A histidine sits at the heart of this site, on a helix that also carries two arginines and a valine, with an exposed strand edge nearby. The target is a BolA family transcriptional regulator from Alphaproteobacteria, and the binder is a 92-residue minibinder. All structures and rankings here are computed predictions of binding, not measurements.

Target sequence: MGILQNIEKKLESTFSPDFLRVTDESEKHRGHANWIEGKSTHFKVEISAKELLDMSRVAQHRAITSVLREEFEQGLHALAIKVVDTPPR

Starting binder: QLLFKKIVEGKGNYTKKEEEKLIEKYAKEGKEILKKYFKKLPGWYYDNELEAEPNAILVKVSLVNKKTGEEAAVYARIPLNGSKKITIFLIQ

Co-folded model of the target and the binder:
């Protein structure tokens, strides 16, 4: 199971979101400080979950990153997080 | 390629309101830094996002070429572990 699928599975089981989209954006971050050639190091999470909507952006960050601790230890360097009230089109 | 770096002293621990204001502050500052280093050319646009690291949040403002995807970005790395060291840097 790849890192993208692990992220999806963990976020679904933890937050029971109404909407979840995880995108590998590593190609868009080529040349950045945290970028590693040949690794899926940068992801975007778009998520709609009632629990998260009540949190500040930093609290959302902490909640999501604590769920994904193993992924950060295994090479995930950065996560763009968008908590949305309604699913994006 | 690192074009600019500075370190500023932050509070280290923040209330919810302080966090939101800090994100807003550095999104604005990041764009002003990009304007100082680059003239906006046709076909380029500004973009904003937050990135997460295990112990930090990064406020990213980028200037991106629509056609090539080439970008320059300013990050403000704000530690969430009590450190007061906020690092602001420009990468192209």
């Amino acid at each position: 199971m790849g890192i993208l699928q692990n992220i999806e599975k963990k976020l679904e089981s933890t937050f029971s979101p109404d909407f979840l989209r995880v995108t590998d954006e590593s190609e868009k971050h080529r040349g950045h400080a945290n970028w590693i050639e040949g690794k899926s190091t940068h992801f975007k999470v778009e998520i709609s979950a009632k629990e998260l909507l009540d949190m500040s952006r930093v609290a959302q960050h902490r909640a999501i990153t604590s769920v994904l601790r193993e992924e950060f230890e295994q090479g995930l360097h950065a996560l763009a997080i968008k908590v949305v009230d309604t699913p994006p089109r | 390629q690192l074009l600019f770096k500075k370190i500023v002293e932050g509070k280290g621990n923040y209330t919810k309101k302080e966090e939101e204001k800090l994100i807003e502050k550095y999104a604005k500052e990041g764009k002003e830094i990009l304007k100082k280093y680059f003239k906006k050319l046709p076909g380029w646009y500004y973009d904003n996002e937050l990135e997460a690291e295990p112990n930090a949040i990064l406020v990213k403002v980028s200037l991106v070429n629509k056609k090539t995807g080439e970008e320059a970005a300013v990050y403000a790395r704000i530690p969430l572990n009590g450190s007061k060291k906020i690092t602001i840097f420009l990468i192209q």

At the start, binder Glu19 in helix 1 rests on target Val58. In the binder's strand 2, Leu50 meets target Arg57, while Ala52 lies against that histidine, His61, and pairs its backbone with target Leu79. Binder Ala56 and Ile57 also contact His61, and binder Pro54 covers target Phe72. Each mutant is built on the running best, initially this design, and compared with it.

E53W ranks about level with the start. Binder Glu53 in strand 2 only grazes the target, whereas the tryptophan lies against target Ile36, His77 and Ala78. The added contact brings no clear advantage, and the mutation is not kept.

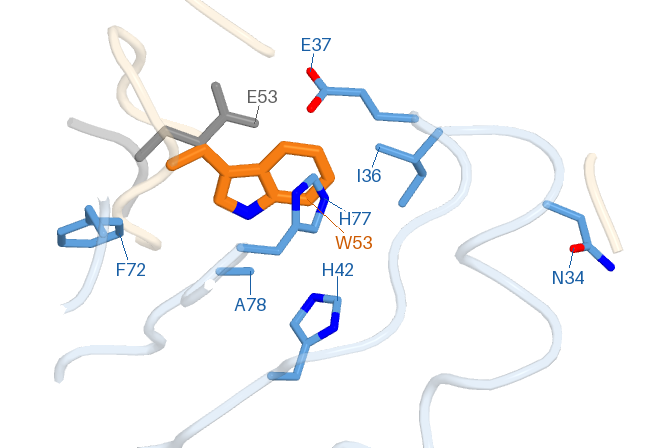
E53W near target Ile36, His77 and Ala78, with the old side chain gray, the new one orange and target residues blue. In every panel, a dashed line is a polar contact in that particular model; the discussion ignores those that don't recur across predictions.

E19L/E20A/I57V ranks lower, and the mutant cannot be placed reliably on the target. It removes two acids from helix 1, near target Val58 and Ser56, and shortens the strand 3 side chain touching target His61. Either kind of loss could matter, but their effects cannot be separated.

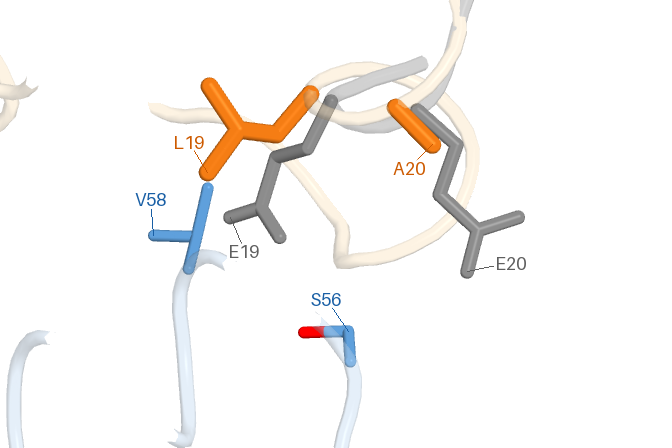
E19L and E20A overlaid on the starting pose, with target Ser56 and Val58.

With Y75W, the ranking hardly moves. Neither aromatic residue at this strand 4 position makes lasting contact with the target, so the larger ring probably has little to offer.

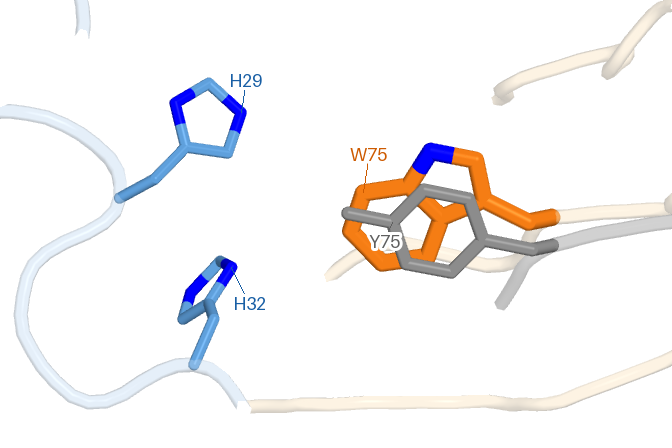
Y75W with target His29 and His32.

E20K/I23M/A52R ranks far lower, with no dependable predicted arrangement. Binder Glu20 and Ile23 only brush the target, but Ala52 sits against target His61 where the backbones pair. An arginine may be too bulky there, although the two helix mutations could share the blame.

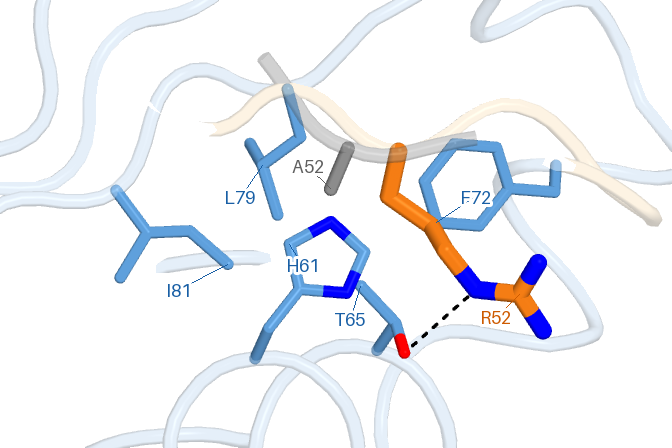
A52R among target His61, Thr65, Phe72, Leu79 and Ile81.

I23V/A56L/K60Q ranks lower, and its placement is also uncertain. In the running best, binder Ile23 skims target Arg57 and Val58, binder Lys60 skims target His29, and the backbone of binder Ala56 hydrogen-bonds to target His61. Leucine might disturb that close approach, but it is not tested alone.

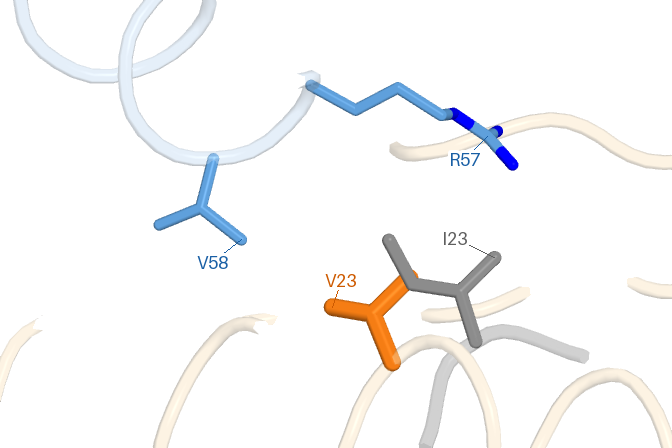
I23V beside target Arg57 and Val58.

E49D/E51P/I91R falls far lower in the ranking and yields no trustworthy complex. Binder Glu49 and Glu51 lie lightly against the target strand around Ala80, while binder Ile91 touches target Ala33. Proline lacks a backbone NH and fits poorly in strands, making it a plausible but unproven culprit.

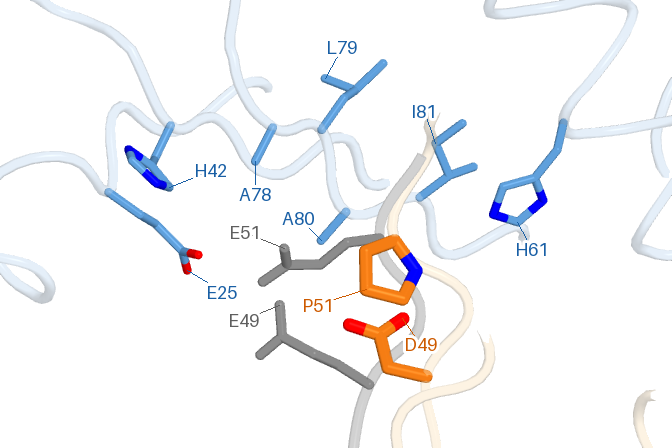
E51P and E49D alongside target Ala78, Leu79, Ala80 and Ile81.

L80I leaves the ranking essentially unchanged. Both isomers at this binder loop position make only glancing contact with target His61 and Arg62. The starting design is still the running best.

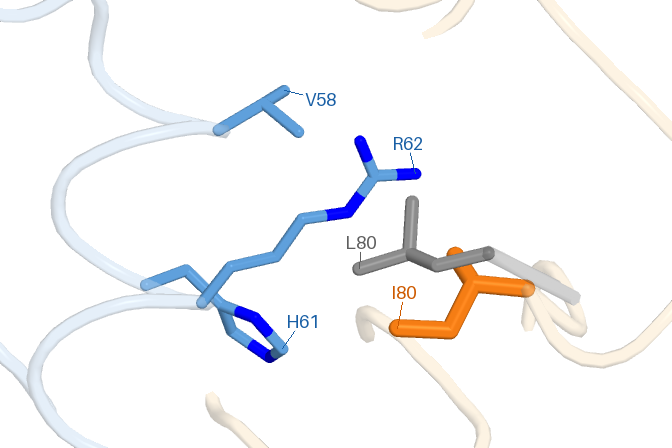
L80I near target Val58, His61 and Arg62.

I57M ranks far higher and becomes the running best. The binder's strand 3 residue lies against target His61 both before and after, but the binder shifts, bringing its Lys16 onto target Val58 and Arg62 and its Glu20 onto Val58. The flexible, unbranched methionine may let helix 1 settle more closely than isoleucine allows.

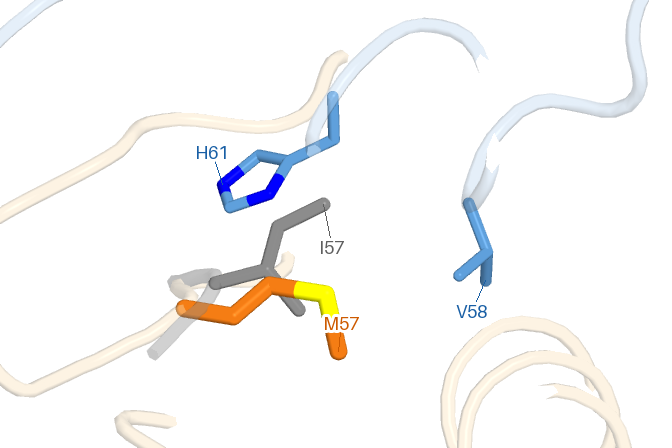
I57M with target Val58 and His61.

K16R ranks about the same as this new running best and is set aside. Either side chain reaches from helix 1 to target Val58 and Arg62. The swap preserves that packing and still leaves a positive charge beside the positive Arg62.

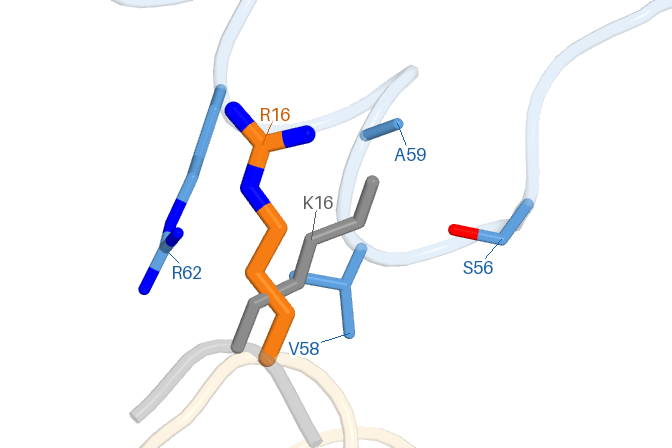
K16R near target Ser56, Val58, Ala59 and Arg62.

K16D/A27E/P54R ranks higher, and all three mutations carry forward. Binder Asp16 keeps the contact with target Val58 and forms a salt bridge to target Arg62. Binder Glu27 pairs with target Arg57, where alanine had no stable contact. In the loop, binder Arg54 keeps target Phe72, gives up His77 and pairs with Glu73. Matching charges plausibly outweigh the links lost from binder Glu19 to target Arg62 and from binder Asn48 to target Arg57, though no single mutation can take the credit.

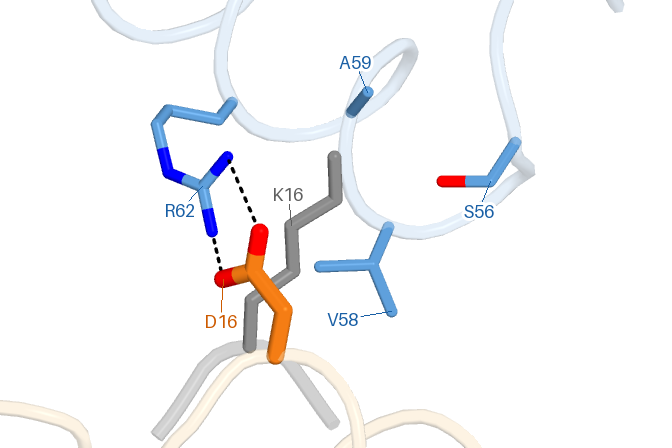
K16D near target Ser56, Val58, Ala59 and Arg62.

On its own, A52I ranks far lower. The isoleucine retains alanine's contacts with target His61 and Leu79 and adds Thr65, Phe72 and Ile81. However, binder Glu51 loses its backbone hydrogen bond to target His61, and binder Arg54 loses its salt bridge to target Glu73. Together with the mutant containing A52R, this suggests that bulk here strains the surrounding interface.

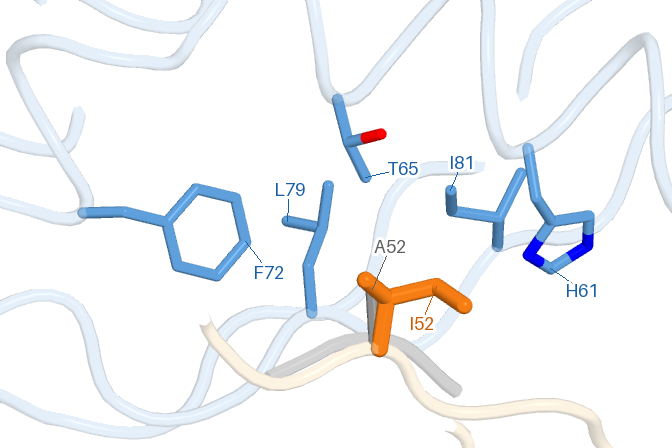
A52I among target His61, Thr65, Phe72, Leu79 and Ile81.

N48D makes no real difference to the ranking and is not kept. Binder Asn48 in strand 2 just reaches target Lys82, while aspartate makes a backbone hydrogen bond to it and a salt bridge to target Arg57. Since binder Glu27 already pairs with that arginine, another acid may add little.

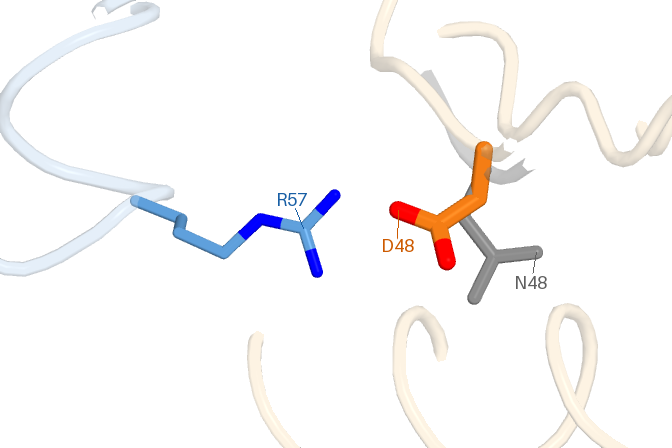
N48D with target Arg57.

E20Q/D47G/E49D ranks lower. Binder Gln20 stays on target Val58 and hydrogen-bonds to target Ser56, while the salt bridge to target Lys82 passes from binder position 47 to 49. These contacts do not readily explain the drop. Glycine may loosen strand 2, or losing two acids may weaken the predicted attraction to this basic surface.

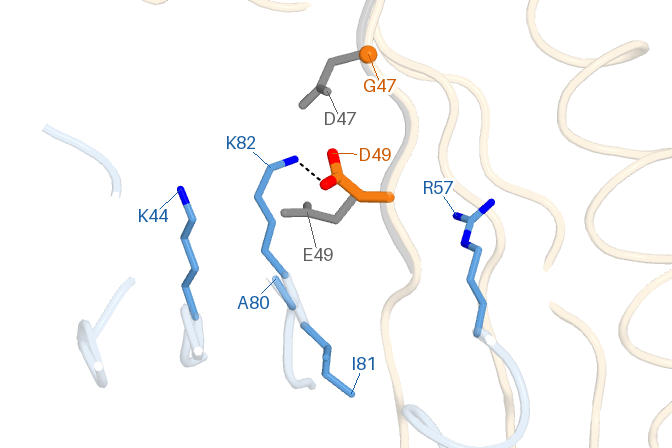
E49D and D47G near target Lys44, Arg57 and Lys82.

I23E also ranks lower. Where isoleucine only grazes target Arg57 and Val58, glutamate lies along Arg57 and forms a salt bridge, but binder Asp16 slips off Val58. Perhaps taking a charge out of water here, one helical turn from binder Glu27, costs more than the bridge returns.

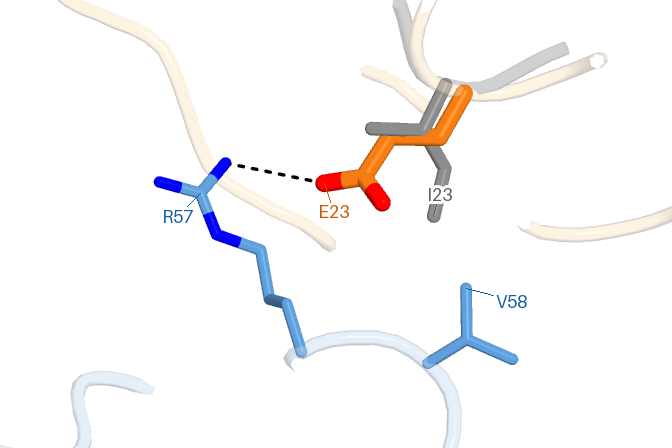
I23E beside target Arg57 and Val58.

E51V ranks higher and joins the running best. Valine keeps glutamate's contact with target Ala80 but not its backbone hydrogen bond to target His61. Binder Glu19 regains its bridge to target Arg62, while binder Ala52 loses its packing on target His61 and binder Arg54 its bridge to target Glu73. With such mixed changes, the gain may reflect valine's preference for strands and its nonpolar match to Ala80.

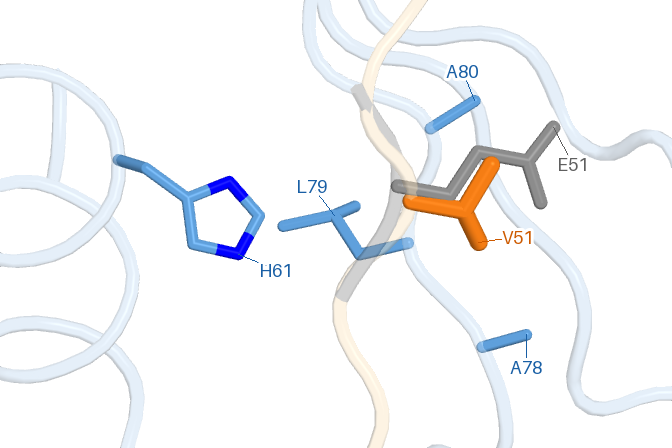
E51V with target His61, Ala78, Leu79 and Ala80.

L58N comes out about even, so leucine stays. Although it neighbors binder Met57 in strand 3, this position has no sustained target contact with either side chain.

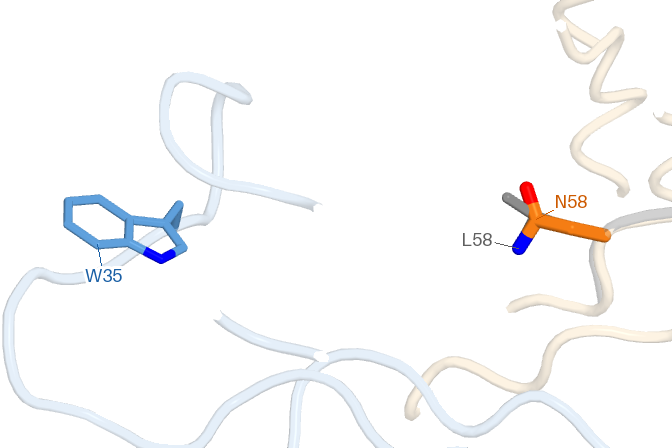
L58N with target Trp35.

L50F ranks far lower. Both residues touch target His61 and pair their backbone with target Ile81, but in the mutant binder Met57 leaves His61 and binder Ile91 leaves target His32. The rigid ring probably crowds out the methionine and disturbs the wider fit.

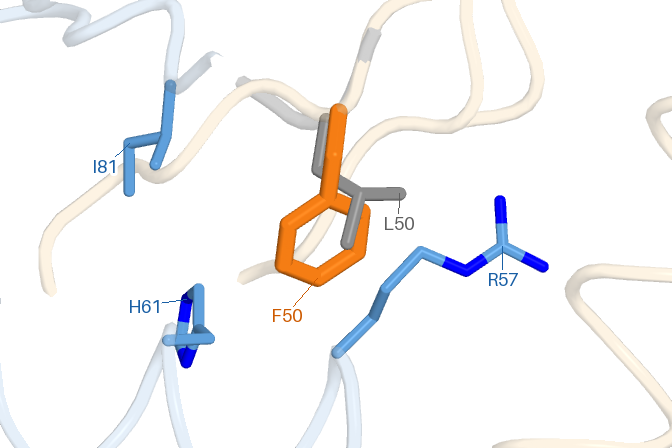
L50F among target Arg57, His61 and Ile81.

The best design overall carries K16D/A27E/E51V/P54R/I57M. It ranks far higher than the start, and its interface is predicted with confidence.

Final binder: QLLFKKIVEGKGNYTDKEEEKLIEKYEKEGKEILKKYFKKLPGWYYDNELVAERNAMLVKVSLVNKKTGEEAAVYARIPLNGSKKITIFLIQ

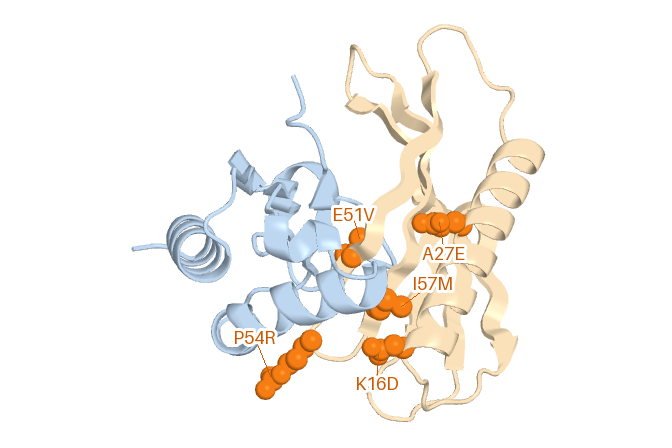
The final complex, with the target pale blue, the binder pale orange and side chains that differ from the start as orange spheres.

The predictions favor a binder whose strand 2 pairs with the target's strand, through the backbones of binder Leu50 and Ala52 against target Ile81 and Leu79. Size matters along this stretch: leucine is preferred to phenylalanine at 50 and alanine to isoleucine at 52, with a nonpolar valine at 51 against target Ala80. At binder position 57, a flexible methionine on target His61 gives the largest predicted gain.

Around that core, the favored design supplies acids to a basic surface. Binder Asp16 and Glu19 pair with target Arg62 and, with binder Glu20, rest on target Val58. Binder Glu27, Asp47 and Glu49 pair with target Arg57, Lys82 and Lys44, respectively. Binder Arg54 covers target Phe72 and Glu73, and the binder's nonpolar Phe89 and Ile91 meet target Trp35. The predictions argue against extra bulk at binder positions 50 and 52, an acid at 23 and, less certainly, proline or glycine in strand 2. Added contacts alone do not ensure a higher rank, so each is best weighed against what it displaces.